The target was the crossover junction endodeoxyribonuclease RuvC from Desulfarculaceae.

Target sequence: MLGLDPGSHHTGYAVVEPGSRPNDFRLLAAGTIHAPAKKPLNTRLLAIFEKLTQIIGRTSPVEMAVEGIFTYKNARTALILGHARGVALLASSLSGLEVFEYTPTSVKKALVGNGRATKEQVRAMTIQILGKPLDLGLDATDALALAITHLNTRKINAMLERCK

Starting minibinder sequence: SEERLDDIYMLIEVNGRRYSGLLSIVKDENGRVTIKLFAYDEDGNLVRRKVITPEDIGFRYDPEYHGIELLADYADERFLEVYRRLLQ

Modelled complex:
């Protein structure tokens, strides 16, 4: 399960494997893909694509959780994020990943129980759920939060299907 | 004081044992880049550490890339090889 948090200069990623018990998972990989603004756009997009392809090849996820599009006040930032997101969707599609989208509000609700939680509260809960003394970067932590949200959402949806 | 340029996590398996590999790419006040490798066992204990340079794994530093130019693209296998030797 790959969680991905595309950013204007940094893309966070985290790959988790569901554990044998409910709410258990194992972290397989996490980090940040860098796309510095001074490099040409095509070079930045290629770097994102190649790194994602390596991560997918090494960890063999079957699903991707990505942050959904929401309104930005800055059109330039929205366009740059759209390029990075598009490359990530292409890489996932070429590898046969099923893609799921989550809004910031849905992540906050799933991890903290409050859709108005702060980013800092979400990050703190994500680290607590990880349960390891690892100092992950902010982008990787945000990507891990997406992955955990998806795992929890899958479990709830499976329960609802059985109750129909 | 050190500037953290990147943090990479990878799960490492050696001789049937699993380790959490966390590495940090840092830059000191003189602009020198080093790579700090940490390995934790399944109980969360730090069991190994090593400091290497980009040259030790055959890479150049690129400050505009916020790390080692090739590390963002293809370095994971080289880091895994260092970890495997460190943990044997």
């Amino acid at each position: 399960m790959l969680g991905l948090d595309p950013g204007s200069h940094h893309t966070g990623y985290a790959v988790v494997e569901p554990g044998s018990r409910p709410n258990d998972f194992r972290l397989l990989a996490a980090g940040t893909i860098h796309a510095p603004a001074k490099k040409p756009l095509n070079t930045r997009l290629l770097a994102i694509f190649e790194k994602l392809t390596q991560i997918i090849g090494r960890t063999s996820p079957v699903e991707m959780a990505v942050e959904g599009i929401f309104t930005y006040k800055n059109a330039r930032t929205a366009l740059i994020l759209g390029h990075a997101r598009g490359v990530a969707l292409l890489a996932s599609s070429l590898s046969g990943l099923e893609v799921f989208e989550y809004t910031p509000t849905s992540v906050k609700k799933a991890l903290v129980g409050n859709g108005r939680a702060t980013k800092e509260q979400v990050r703190a809960m994500t680290i607590q759920i990880l349960g390891k003394p690892l100092d992950l970067g902010l982008d990787a932590t945000d990507a891990l939060a997406l992955a955990i949200t998806h795992l929890n959402t899958r479990k709830i949806n499976a329960m609802l299907e059985r109750c129909k | 004081s050190e500037e953290r340029l990147d943090d990479i996590y990878m799960l490492i398996e050696v001789n049937g044992r699993r380790y959490s590999g966390l590495l940090s790419i840092v830059k000191d006040e003189n602009g020198r880049v080093t790579i700090k490798l940490f390995a934790y066992d399944e109980d969360g204990n730090l069991v190994r550490r090593k400091v290497i340079t980009p040259e030790d794994i055959g890479f150049r530093y690129d400050p505009e890339y916020h790390g080692i130019e090739l590390l963002a693209d293809y370095a994971d296998e080289r880091f895994l090889e260092v970890y495997r030797r460190l943990l044997q």

All structures and changes in binding described here were predicted by a model, and none was measured experimentally.

## Trial 1: position 11

With isoleucine in place of Leu11, in the binder's first strand, predicted affinity decreased sharply. Leucine had rested against the target's Arg26 and Leu28 and paired with Leu28 through backbone hydrogen bonding. The variant could not be placed reliably on the target. Isoleucine branches nearer the backbone, which may have suited this site poorly.

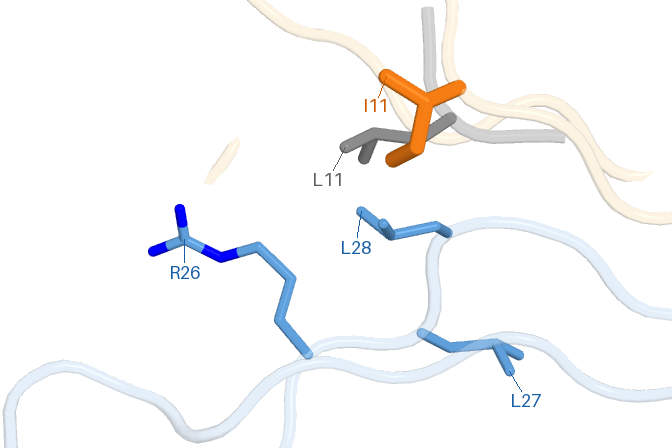
Isoleucine (orange) in place of Leu11 (gray), with the target's Arg26, Leu27 and Leu28 (blue). In every panel, a dashed line is a polar contact in that particular model; the text follows the consensus of the predictions, so the two can differ.

## Trial 2: position 18

Glutamine in place of Arg18, in the binder's second strand, was predicted to be neutral. Arginine had stood near the like charge of the target's Arg26, whereas glutamine lay against that residue and hydrogen-bonded to it. The apparently better pairing brought no evident gain, and arginine stayed.

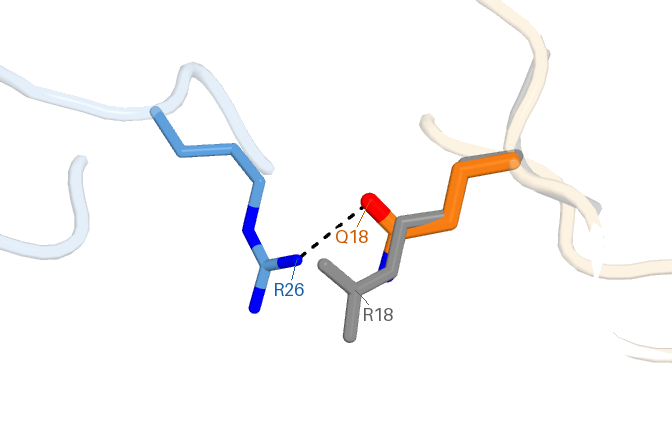
Glutamine in place of Arg18, beside the target's Arg26.

## Trial 3: position 6

Threonine in place of Asp6, in the first strand, made the binder more likely to bind, by the model, and gave a new working design. Both residues touched the target's His34 and hydrogen-bonded to it, so the contacts did not explain the gain. Threonine's preference for strands may have helped.

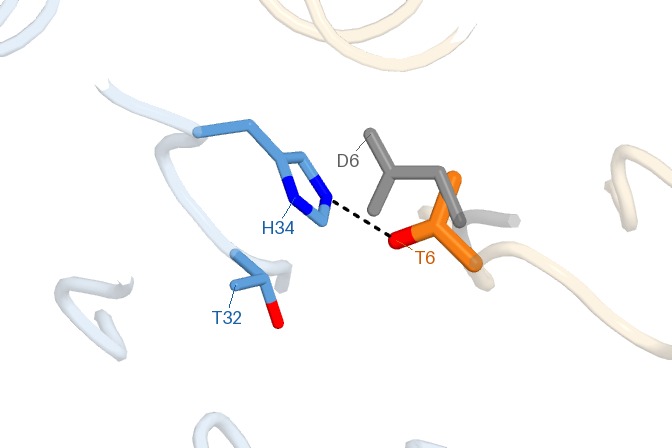
Threonine in place of Asp6, with the target's Thr32 and His34.

## Trial 4: position 9

Aspartate in place of Tyr9 was predicted to be strongly deleterious. From the first strand, tyrosine had covered the target's Leu27, Leu28, Ala29, Ala30, Leu134 and Leu136, hydrogen-bonded to the backbone of Leu27 and paired backbones with Ala30. No dependable complex emerged with aspartate, probably because a short, charged side chain could not fill this hydrophobic patch.

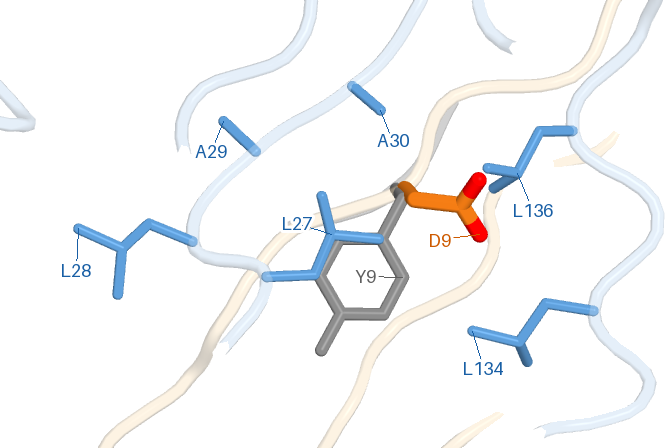
Aspartate in place of Tyr9, laid onto the earlier pose, with the target's Leu27 to Ala30, Leu134 and Leu136.

## Trial 5: position 5

A variant with phenylalanine in place of Leu5, also in the first strand, was predicted to bind more weakly. Leucine had only grazed the target's His34, and phenylalanine made no lasting contact. So small a change at the interface left the loss unexplained.

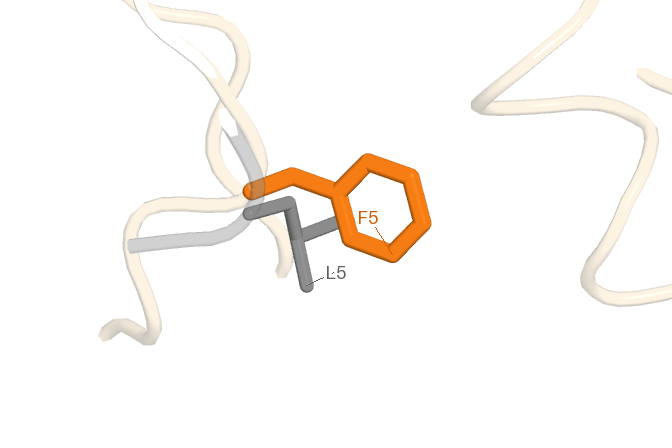
Phenylalanine in place of Leu5, with no target residue near enough to be drawn.

## Trial 6: position 73

Lysine in place of Asp73, in the binder's helix, left predicted affinity essentially unchanged. Aspartate had touched the target's Ile33 and hydrogen-bonded to the backbone of His34. Lysine instead formed a salt bridge with the target's Glu50. One set of interactions apparently made up for the other, and aspartate was retained.

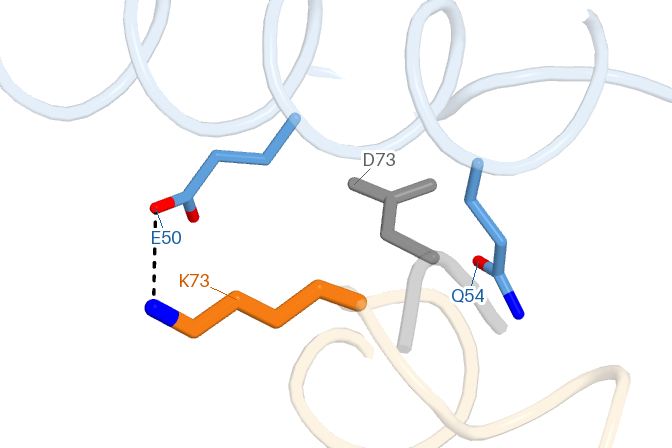
Lysine in place of Asp73, the old binder laid onto the new pose, with the target's Glu50 and Gln54.

## Trial 7: position 69

Predicted affinity increased with aspartate in place of Glu69, in the helix, and the substitution joined Thr6 in the working design. Glutamate had touched the target's His34, while aspartate also met Pro36. Elsewhere, the binder's Arg4 gained a hydrogen bond to the backbone of the target's Asp135, and its Tyr40 and Ile68 reached the target's Pro133 and His34, respectively. The shorter side chain may have let the binder sit closer while keeping its charge.

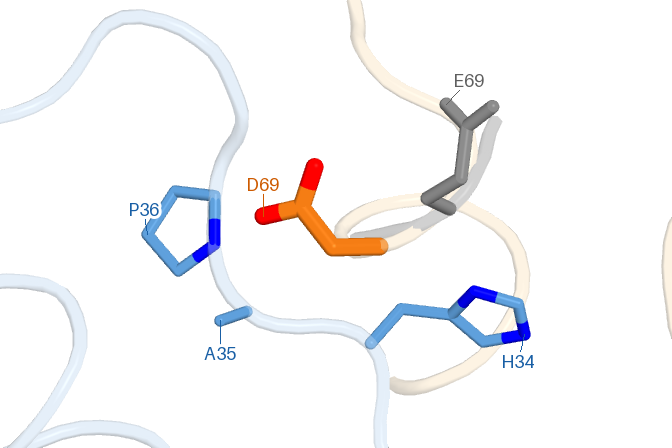
Aspartate in place of Glu69, with the target's His34, Ala35 and Pro36.

## Trial 8: positions 40 and 73

Phenylalanine in place of Tyr40, together with glycine in place of Asp73, made the binder far less likely to bind, by the model. Tyr40, in the third strand, had lain on the target's Pro133 and Leu134, and Asp73 had by then formed a salt bridge with the target's Lys51. The variant had no reliable binding arrangement. Phenylalanine removed a hydroxyl, while glycine removed a charge and may have loosened the helix, but their effects could not be separated.

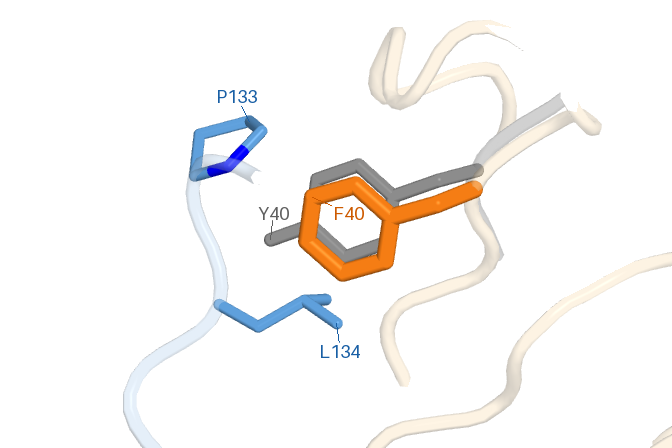
Phenylalanine in place of Tyr40, laid onto the earlier pose, with the target's Pro133 and Leu134.

## Trial 9: position 11

Valine in place of Leu11 was predicted to be deleterious. It preserved the backbone pairing and side-chain contact with the target's Leu28 but no longer reached Arg26. The binder's Asp7 and Tyr40 also lost touch with the target's Leu136 and Pro133, respectively. Valine shares isoleucine's branching at the beta carbon, suggesting that shape mattered here as well as size.

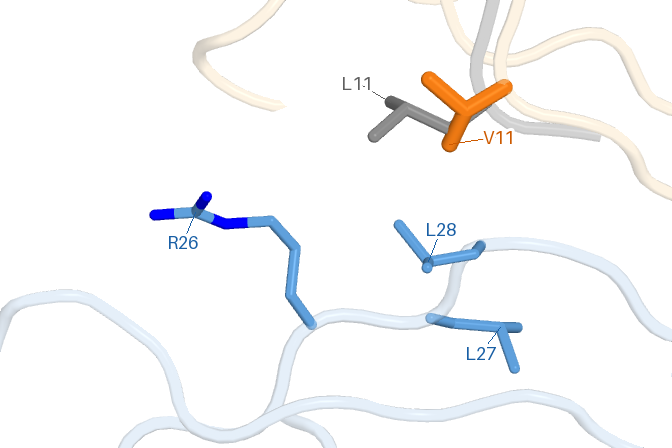
Valine in place of Leu11, with the target's Arg26, Leu27 and Leu28.

## Trial 10: position 22

With histidine in place of Leu22, in the second strand, the binder was predicted to bind more weakly. Leucine had brushed the target's Asp135 and Leu136, and histidine just as lightly met Leu134 and Asp135. The binder's Tyr40 again left the target's Pro133. A polar ring may have been unwelcome beside the target's leucines, although such faint contacts offered little evidence.

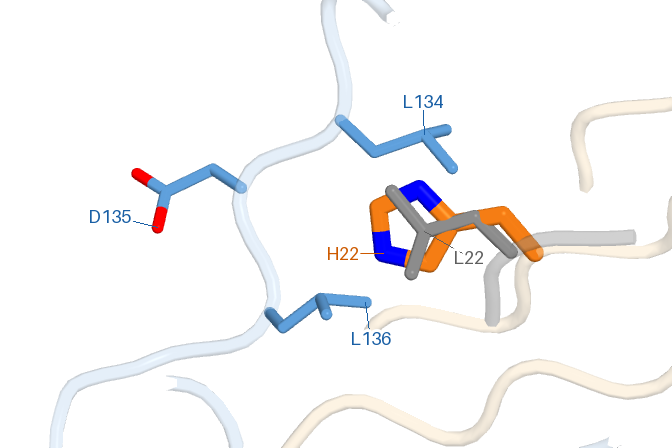
Histidine in place of Leu22, with the target's Leu134, Asp135 and Leu136.

## Trial 11: position 69

Lysine in place of Asp69 caused a large decrease in predicted affinity. It kept contact with the target's His34 but lost Pro36, although the binder's Tyr65 now met the target's Pro36 and Lys39. The binder's Arg4 lost its hydrogen bond to the target's Asp135 backbone, and its Asp7 and Tyr40 parted from Leu136 and Pro133 on the target. Given the results with both acids, a long, positive side chain seemed ill suited to a target loop carrying Lys38 and Lys39.

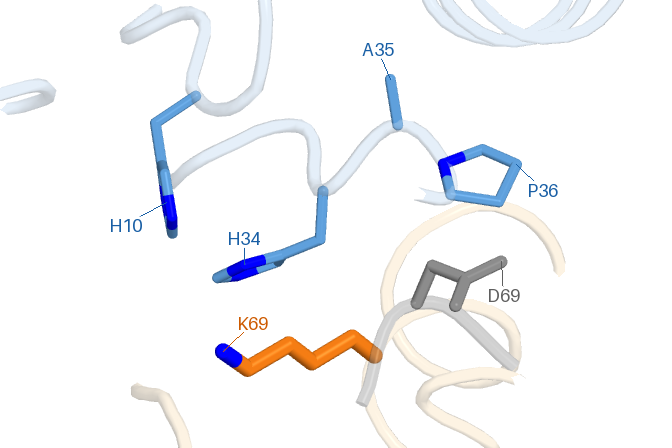
Lysine in place of Asp69, with the target's His10, His34, Ala35 and Pro36.

## Trial 12: position 40

The binder was much less likely to bind, by the model, with asparagine in place of Tyr40. Where tyrosine had rested on the target's Pro133 and Leu134, the variant yielded no trustworthy complex. A small amide probably could not replace the ring against these nonpolar residues or within the binder's own fold. Whether phenylalanine alone would have served remained unknown.

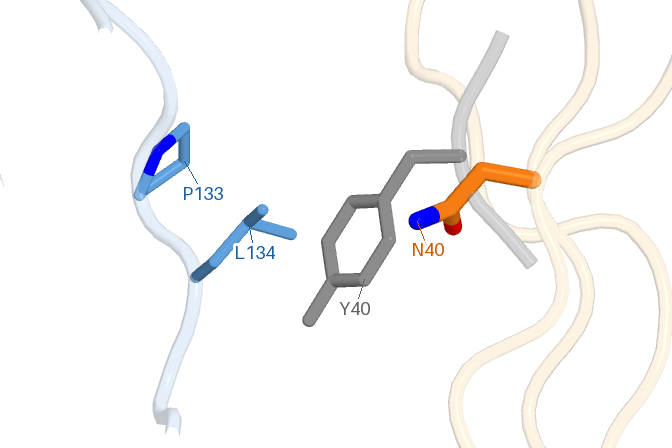
Asparagine in place of Tyr40, with the target's Pro133 and Leu134.

## Trial 13: position 4

Isoleucine in place of Arg4, in the first strand, was predicted to be highly deleterious. Arginine had lain against the target's Asp135, forming a salt bridge and a hydrogen bond to its backbone, whereas isoleucine held no persistent contact. The binder's Tyr9 also lost the target's Leu136. A new hydrogen bond from the binder's Asp7 to the backbone of the target's Gly137 did not compensate, suggesting that the charge pair was an important anchor.

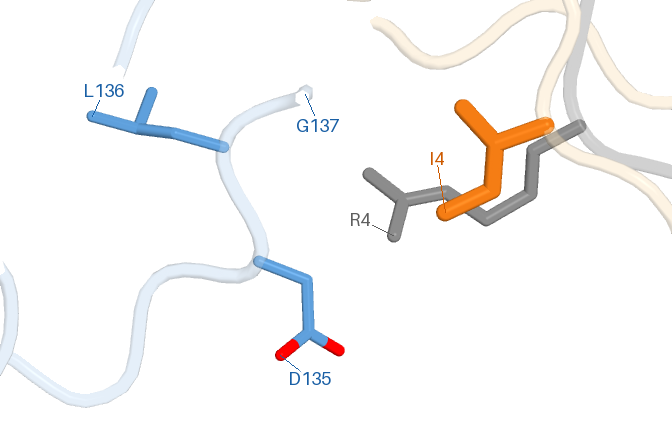
Isoleucine in place of Arg4, with the target's Asp135, Leu136 and Gly137.

## Trial 14: position 11

Isoleucine in place of Leu11, now alongside Thr6 and Asp69, again decreased predicted affinity, though less severely. This time it kept leucine's contacts with the target's Arg26 and Leu28 and added Leu27, while the binder's Tyr40 lost the target's Pro133. These contacts did not readily account for the decline, but it fitted a preference for leucine over beta-branched residues.

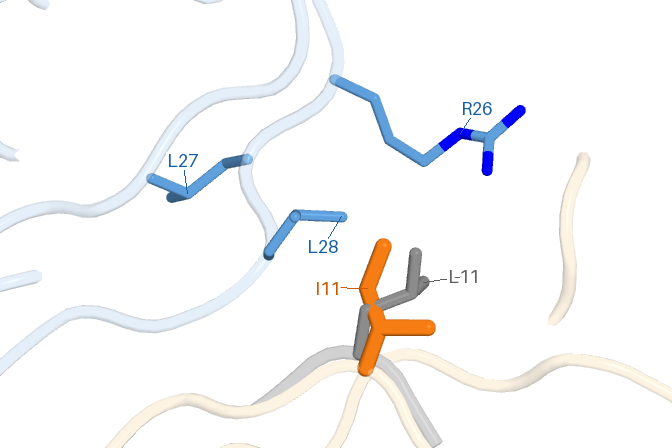
Isoleucine in place of Leu11, with the target's Arg26, Leu27 and Leu28.

## Trial 15: positions 7 and 24

With glutamate in place of Asp7 and tryptophan in place of Ser24, the binder was predicted to bind more tightly, and both substitutions were kept. In the first strand, glutamate maintained contact with the target's Leu136 but approached the like charge of Asp135. Position 24, in the second strand, had no sustained target contact before or after.

The binder's Arg18 gained contact with the target's Arg26, and its Ala72 met the target's His34 and hydrogen-bonded through its backbone to Lys51. The binder's Arg4 kept only its salt bridge to the target's Asp135, and its Tyr40 left the target's Pro133, so that contact was evidently dispensable. The binder may have settled differently, but neither substitution could be credited alone.

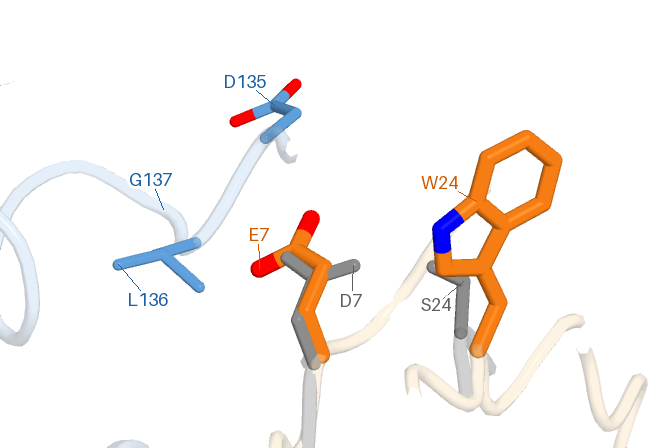
Glutamate in place of Asp7 and tryptophan in place of Ser24, with the target's Asp135, Leu136 and Gly137.

## The resulting design

The best design carried Thr6, Glu7, Trp24 and Asp69. It had a confidently modelled interface and was predicted to bind much more tightly than the starting design.

Final sequence: SEERLTEIYMLIEVNGRRYSGLLWIVKDENGRVTIKLFAYDEDGNLVRRKVITPEDIGFRYDPEYHGIDLLADYADERFLEVYRRLLQ

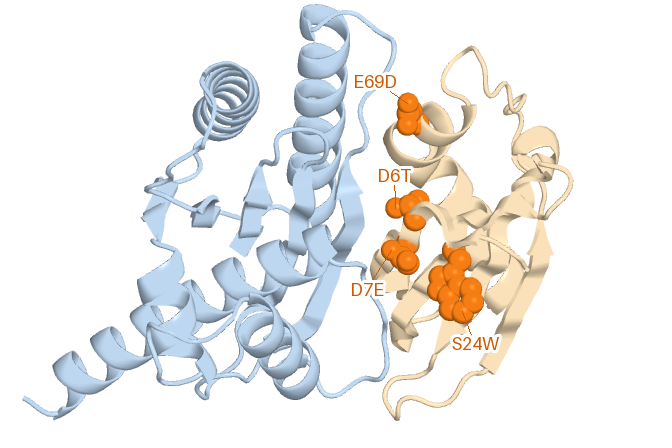
The final complex, with the target pale blue, the binder pale orange and the side chains that differ from the start as orange spheres.

The predictions favored a binder strand paired with the target's Leu28 and Ala30, carrying tyrosine at position 9 over the hydrophobic patch and leucine at 11. Against the target's Leu134 and Asp135, they favored arginine at binder position 4, leucine at 22 and tyrosine at 40. Along the target's loop from His34 to Pro36, they preferred threonine at binder position 6 and a short acid at 69. The binder's Tyr74 and Asp76, never varied, made further modelled contacts, the former with the target's Glu50 and the latter with its Lys51 and Arg58.

Binder position 18 tolerated glutamine and 73 tolerated lysine, while Glu7 and Trp24 were supported only as a pair. The predictions argued against small polar residues at 9 or 40, beta branching at 11, phenylalanine at 5, histidine at 22, lysine at 69 and loss of the positive charge at 4.